User: What surface does this nanobody cover on its target, a DUF6176 family protein from Halobacteria?

Target: MVDAILSKRRVDPEKVDQLRDYFDSLDDRQELFERGLDLEEVYTEAAFLQDDGEGPVLYYYIEQSDDFPPELDREDIDDQDLLELSAEHEAVLNEVCLEPARNGDEERNRFETLFFASTIDRRA

Starting nanobody: DVQLVESGGGLVQAGGSLGLSCAASGTIPRNAIKGWYRQAPGKQREMVATSNGLFMRDYADSAKGRFTISRDNAKNTVYLQMNSLKPEDTAVYYCNYEVIKKGRVIGNYWGQGTQVTVSS

In silico complex, binder last:
Amino acid sequence: MVDAILSKRRVDPEKVDQLRDYFDSLDDRQELFERGLDLEEVYTEAAFLQDDGEGPVLYYYIEQSDDFPPELDREDIDDQDLLELSAEHEAVLNEVCLEPARNGDEERNRFETLFFASTIDRRA
Amino acid sequence: DVQLVESGGGLVQAGGSLGLSCAASGTIPRNAIKGWYRQAPGKQREMVATSNGLFMRDYADSAKGRFTISRDNAKNTVYLQMNSLKPEDTAVYYCNYEVIKKGRVIGNYWGQGTQVTVSS
């Protein structure tokens, strides 16, 4: 079974190009990023940017397995390239967004999932 | 039924460091988003840091670069390392486990809090 999740965060208008540059850089590191997804029991991750009339908003879509999160701890991971990428990812999002992924009003930034279907087999 | 117990609070001088721990016991939800929140006198409770999954950690602007959330699943413990502390960091710090399914909160657990006081 899959848990499909959509969330959003306001982006600092002065840092939109930094956000775009970071995600563009992932095209050259896609295999590494996907190794992180496998390790974390995440099937799909996608990011979208749109101005909602009040400024840029990052929309983040994740499909995670029922096994998410794994029992692993971060310090048990010995893939240094992956740890560096994950630290970079975290740092960029924390820098360019005007609010954390979670804030005092969590419901404004989180969507209720009404339906999910896929023809892609997501079981091992 | 899960219980969260914070520890490690205390009095520290400005510029100093302090490590907080949150031990979970009982029927611990594996898929909880773990977080640290704080409440200063006369202010609303605010998010300080959250951790979801292996890789995703988020911080309030006031904590970025100074505070680090981490965890040890074997000990069912989540940590907050606080460095370069300022008097405005003075607050009661609360541990939170939140379980979300299909965008809805289906579990929300809080500890009793630990006092952190930063003197000038």

Model: It covers a largely acidic surface of helices and loops. The binder's CDR2 lies among target Leu39, Glu40, Ile77, Leu82 and Glu90, CDR1 meets the loop around target Asp67, and CDR3 reaches target Arg102 and Arg110 to Thr113. Numbering is sequential along each chain, with no antibody scheme. All structures and outcomes here are computed predictions, untested by experiment.

User: What does mutating the binder's Val105 to Asp in CDR3 do?

Model: The candidate ranks about the same as the start, which stays the best design so far. Like valine, aspartate only grazes target Arg110, forming no salt bridge despite the opposite charges.

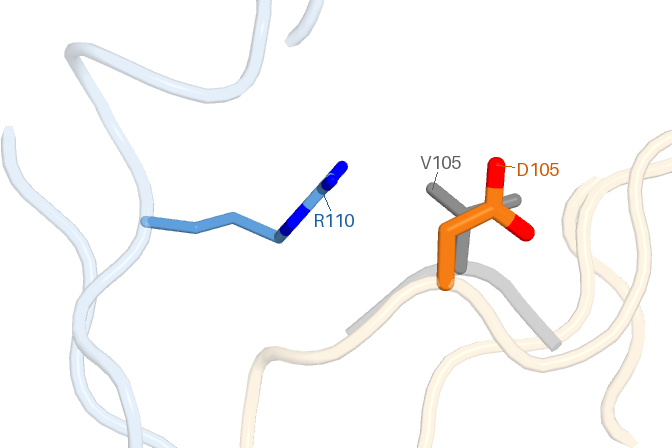
Val105 to Asp beside target Arg110, with the old side chain gray, the new one orange and target residues blue. In every panel, a dashed line is a polar contact in that particular model; the text goes by what most predictions agree on, which may be fewer bonds.

User: And Lys102 to Asn, in the same loop?

Model: The ranking holds level, so lysine stays. Both residues rest against target Thr113 and form a backbone-to-backbone hydrogen bond with it, which needs no particular side chain.

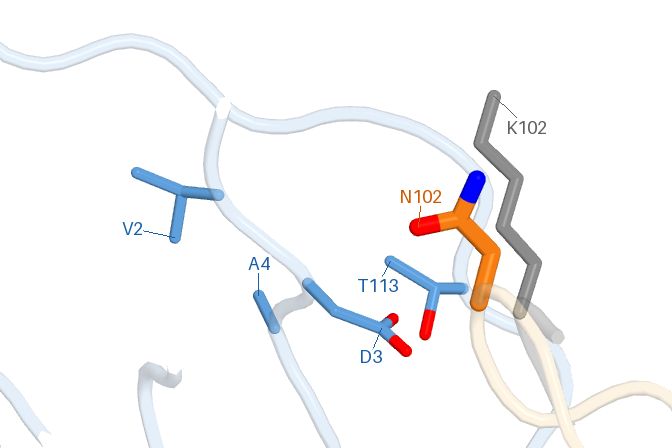
Lys102 to Asn near target Asp3 and Thr113.

User: What about Ile33 to Trp in CDR1?

Model: It ranks no differently and is dropped. Tryptophan leans on target Arg102 as isoleucine does. CDR1 gains contact with target Phe68 and Pro69, while binder Leu54 loses target Ile77.

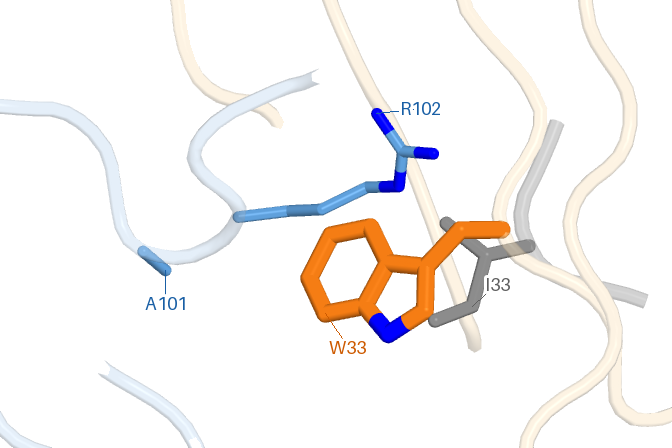
Ile33 to Trp beside target Ala101 and Arg102.

User: How does Phe55 to Asp in CDR2 fare?

Model: It ranks worse, and the model cannot place the binder reliably. Phe55 normally nestles among target Gly36, Glu40, Ile77, Leu82 and Ser86. Aspartate probably suits this site poorly because it removes the nonpolar ring and brings negative charge near Glu40.

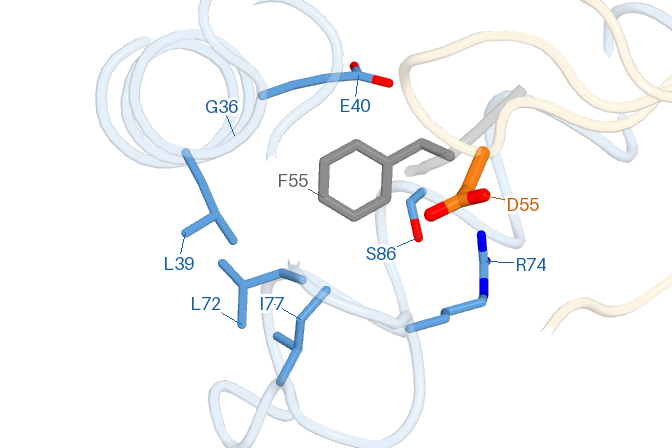
Phe55 to Asp, laid onto the earlier pose, near target Glu40, Arg74 and Ile77.

User: Phe55 to Thr with Arg57 to Lys?

Model: This candidate ranks far worse, again without a dependable binding mode. Threonine is much smaller than the ring, and lysine may not reproduce the salt bridge from Arg57 to target Glu90. Either could be responsible.

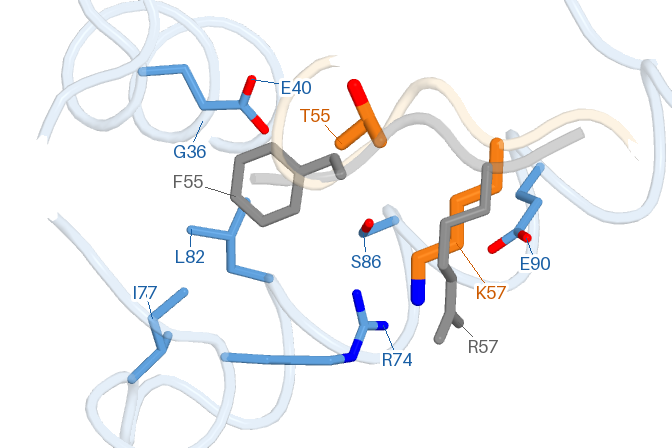
Phe55 to Thr and Arg57 to Lys near target Ile77, Leu82 and Glu90.

User: Glu98 to Gln with Val105 to Thr, both in CDR3?

Model: The pair outperforms the start in silico and becomes the best design so far. Gln98 gives up a salt bridge to target Arg102, while Thr105 hydrogen-bonds to target Arg110, which valine only brushed. Binder Met56 also gains contact with target Glu90. The new hydrogen bond plausibly helps, but neither mutation is tested alone.

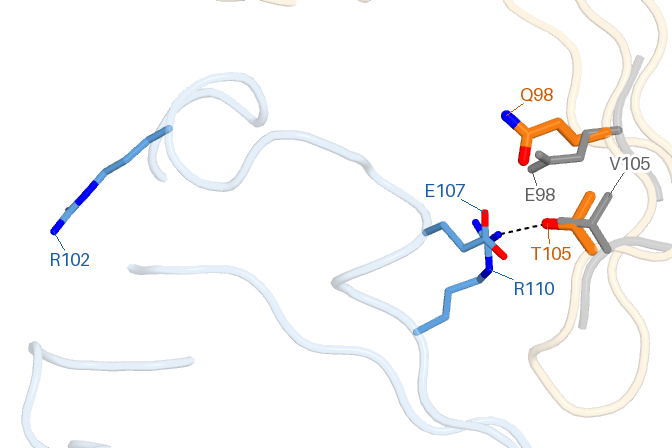
Glu98 to Gln and Val105 to Thr near target Arg102, Glu107 and Arg110.

User: From there, Leu54 to Glu with Arg57 to Thr?

Model: It ranks far worse, and its placement is uncertain. Leu54 lies against target Leu39, Leu72 and Ile77, with Glu40 and Asp73 alongside, so glutamate would face both nonpolar and like-charged neighbors. Threonine also cannot form a salt bridge with target Glu90.

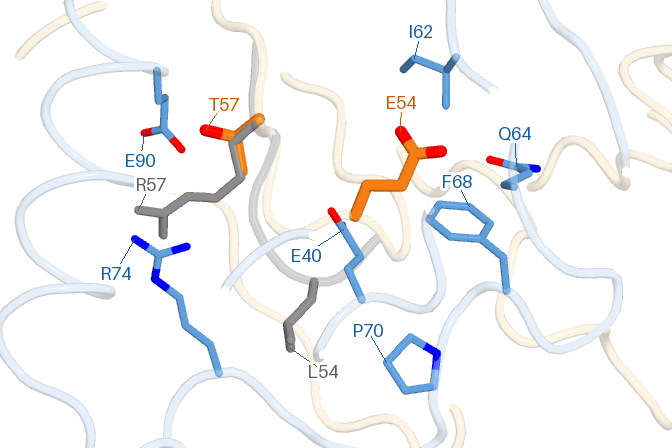
Leu54 to Glu and Arg57 to Thr, laid onto the earlier pose, near target Glu40, Arg74 and Glu90.

User: Arg57 to Lys with Tyr59 to Trp?

Model: This underperforms by a wide margin in silico. The binder shifts, and Lys57 only skims target Glu90, losing the salt bridge. Trp59 still hydrogen-bonds to target Asn94, but binder Arg30 lets go of target Asp67. Keeping the positive charge is apparently not enough in this combination.

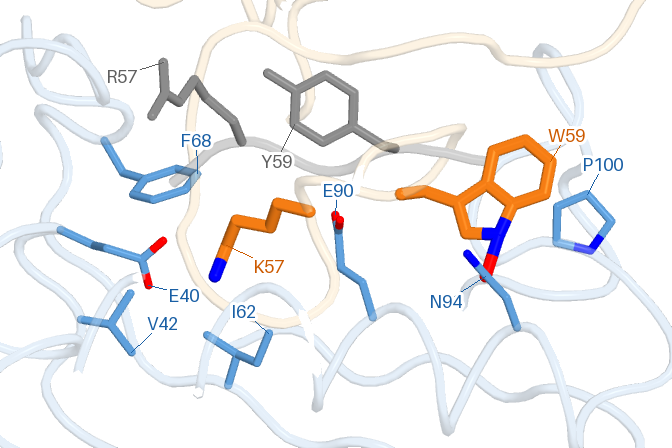
Arg57 to Lys and Tyr59 to Trp, with the old binder laid onto the new pose, near target Glu90 and Asn94.

User: Phe55 to Ile with Tyr59 to Phe?

Model: The candidate ranks far worse, with the binder repositioned. Ile55 keeps its backbone hydrogen bonds but touches target Leu72 instead of filling the space by Ile77 and Leu82. Phe59 loses the backbone bond to target Asn94. Nonpolar character alone may not suffice at 55, though the second mutation clouds that inference.

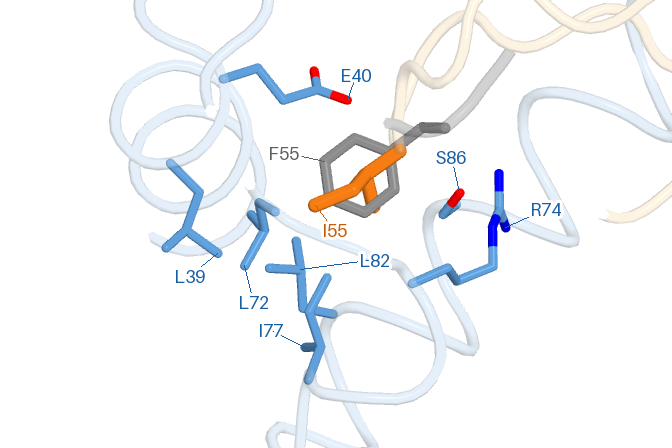
Phe55 to Ile among target Leu72, Ile77 and Leu82.

User: Gly103 to Leu with Arg104 to Lys, in CDR3?

Model: It ranks far worse, and no trustworthy complex emerges. Gly103 lies lightly along target Arg110 to Thr113, and Arg104 rests on target Glu112. Leucine might restrict a loop shape that glycine allows, but the lysine could also matter.

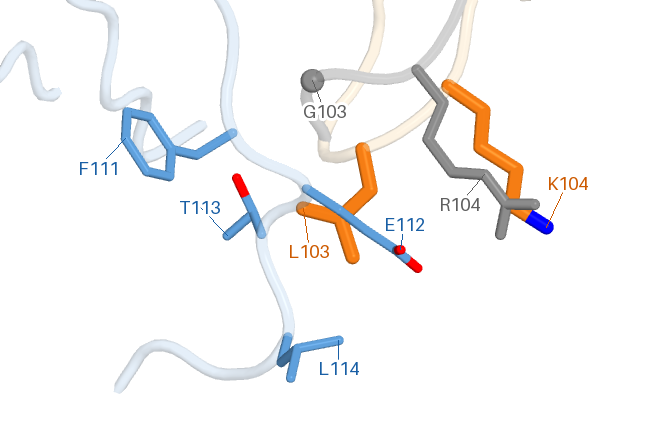
Gly103 to Leu and Arg104 to Lys, laid onto the earlier pose, beside target Phe111 to Leu114.

User: Lys102 to Leu on its own?

Model: It ranks level with the best design so far and is set aside. Leucine keeps the backbone pairing with target Thr113 and adds a backbone hydrogen bond to target Asp3. As with asparagine, the main chain seems to do the work.

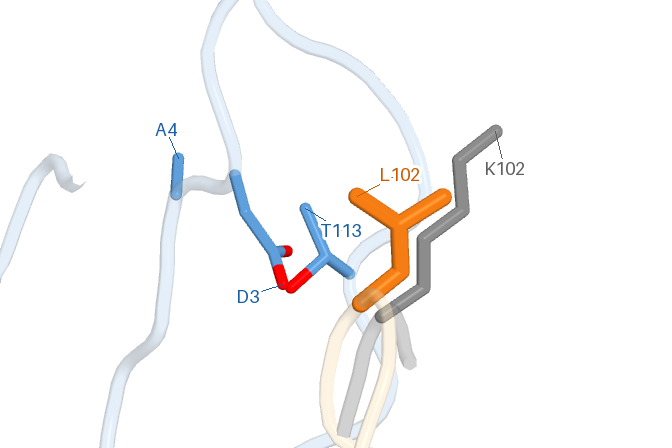
Lys102 to Leu near target Asp3 and Thr113.

User: Arg57 to Tyr with Ile100 to Asn?

Model: These underperform in silico. Tyr57 makes only glancing contact with target Glu90, with no salt bridge, and Asn100 loses isoleucine's close fit against target Arg110. Both losses could contribute.

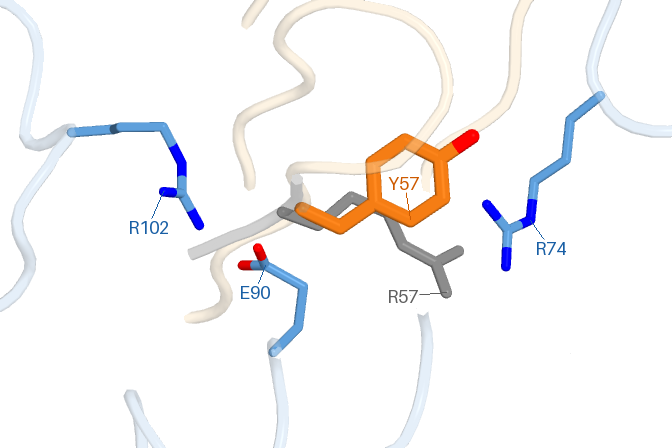
Arg57 to Tyr near target Arg74, Glu90 and Arg102.

User: What happens with Asp58 to Trp in CDR2?

Model: It ranks far better and becomes the best design so far. Aspartate forms a salt bridge with target Arg9, whereas tryptophan settles against target Arg9, Leu93, Asn94 and Cys97. Covering this partly nonpolar patch with a broad ring appears to be worth more than the charge pair. Binder Arg30 also gains a salt bridge to target Glu71.

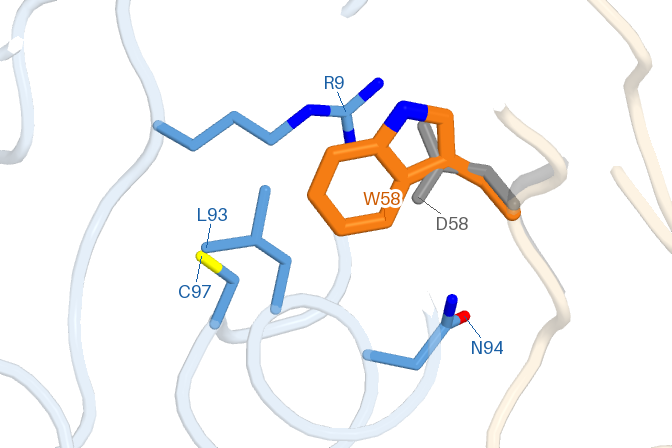
Asp58 to Trp among target Arg9, Leu93, Asn94 and Cys97.

User: On that design, Ile33 to Trp with Arg104 to His?

Model: The candidate ranks better, so both mutations carry forward. Trp33 makes no consistent target contact, and His104 stays against target Glu112 but loses arginine's salt bridge. Binder Asn52 gains contact with target Phe68. These contacts do not clearly explain the improvement, and the earlier neutral result for Trp33 comes from a different background.

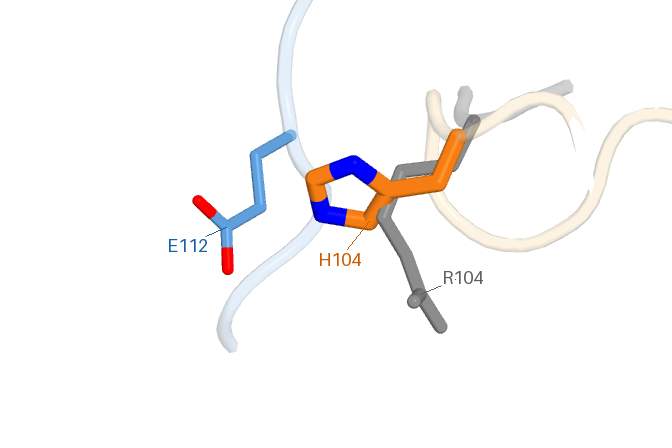
Arg104 to His beside target Glu112.

User: Arg30 to Phe in CDR1, with Lys102 to Met?

Model: It ranks far worse. The binder moves, and Phe30 loses arginine's salt bridge to target Glu71 and its hydrogen bonds to the backbone of target Asp67 and Pro69. Met102 still touches target Thr113 but no longer pairs with its backbone. Since position 102 tolerates other substitutions, losing Arg30 is the likelier cause, though it is not isolated.

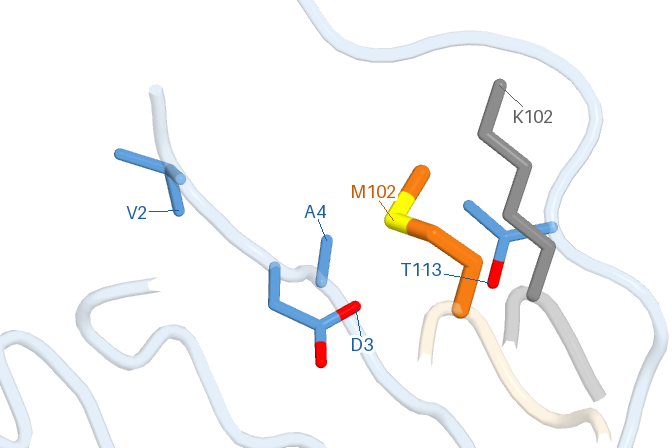
Lys102 to Met near target Asp3 and Thr113.

User: Leu54 to Phe with Trp58 to Lys?

Model: Together they underperform heavily in silico. Phe54 reaches target Ile77 but leaves Leu39 and Pro70. Lys58 forms a salt bridge with target Glu106, yet abandons Leu93 and Cys97 and sits near the like charge of Arg9. Losing the tryptophan probably accounts for part of the drop.

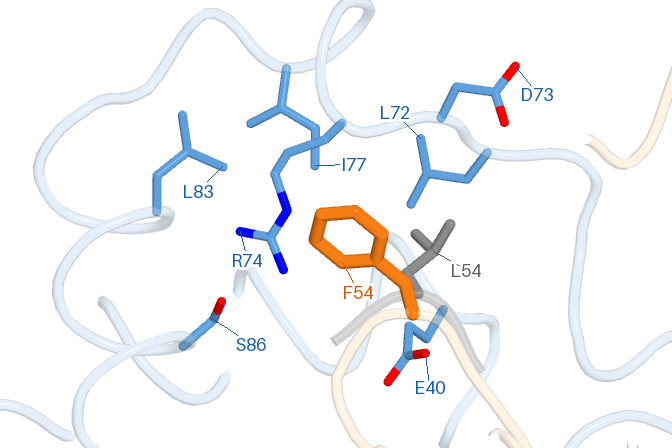
Leu54 to Phe near target Glu40, Leu72 and Ile77.

User: Trp58 to Asp with Thr105 to Val?

Model: Restoring these starting residues ranks far worse. Asp58 regains its salt bridge to target Arg9 but no longer covers Leu93 and Cys97, while Val105 cannot make threonine's hydrogen bond to target Arg110. This fits the large gain seen with Trp58 alone, though the valine may add to the loss.

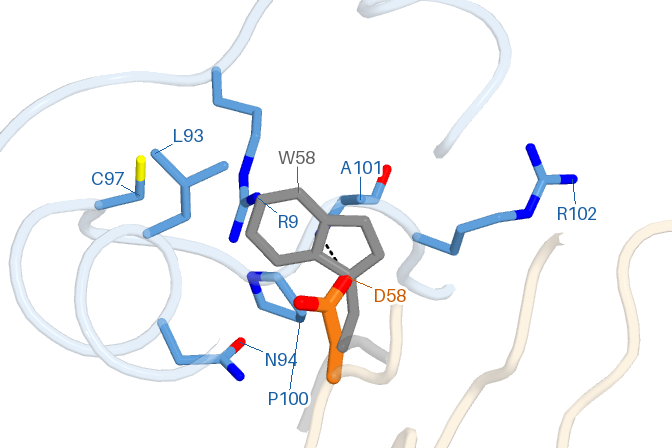
Trp58 to Asp near target Arg9, Leu93 and Cys97.

User: Leu54 to Phe with Gly103 to Leu?

Model: This candidate ranks far worse. Phe54 trades target Leu72 and Asp73 for Ile77, and Leu103 presses against target Ile5, Arg110 and Phe111. Meanwhile, binder Asn31 and Asn52 lose target Phe68. The extra bulk may disturb the fit, but the contacts do not show which mutation is responsible.

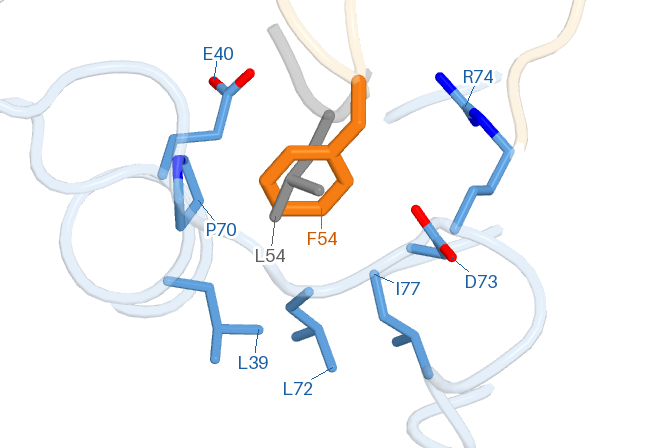
Leu54 to Phe among target Leu39, Pro70, Leu72 and Ile77.

User: Which design comes out on top?

Model: The one carrying Ile33 to Trp, Asp58 to Trp, Glu98 to Gln, Arg104 to His and Val105 to Thr. It ranks far better than the start, with a confidently predicted interface.

Final nanobody: DVQLVESGGGLVQAGGSLGLSCAASGTIPRNAWKGWYRQAPGKQREMVATSNGLFMRWYADSAKGRFTISRDNAKNTVYLQMNSLKPEDTAVYYCNYQVIKKGHTIGNYWGQGTQVTVSS

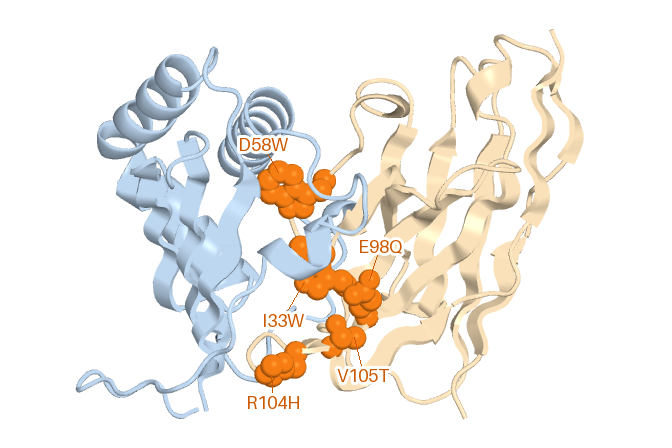
The final complex, with the target pale blue, the binder pale orange and side chains that differ from the start as orange spheres.

User: So what does this target want from a binder?

Model: The predictions favor a CDR2 that covers the target's nonpolar patches. The clearest evidence is for tryptophan at 58, against target Leu93 and Cys97, and phenylalanine at 55, by target Ile77 and Leu82. Paired mutations also point to keeping Leu54, along with Arg57 facing target Glu90 and Arg30 facing target Glu71.

In CDR3, the favored design has Ile100 and Thr105 against target Arg110, and a backbone hydrogen bond from position 102 to target Thr113, where several side chains serve equally well.

The predictions disfavor aspartate at 55 and charged residues at 58. More tentatively, they argue against smaller side chains at 55, glutamate or phenylalanine at 54, leucine at 103 and replacing either arginine. A salt bridge is not automatically worth keeping, since each accepted candidate gives one up.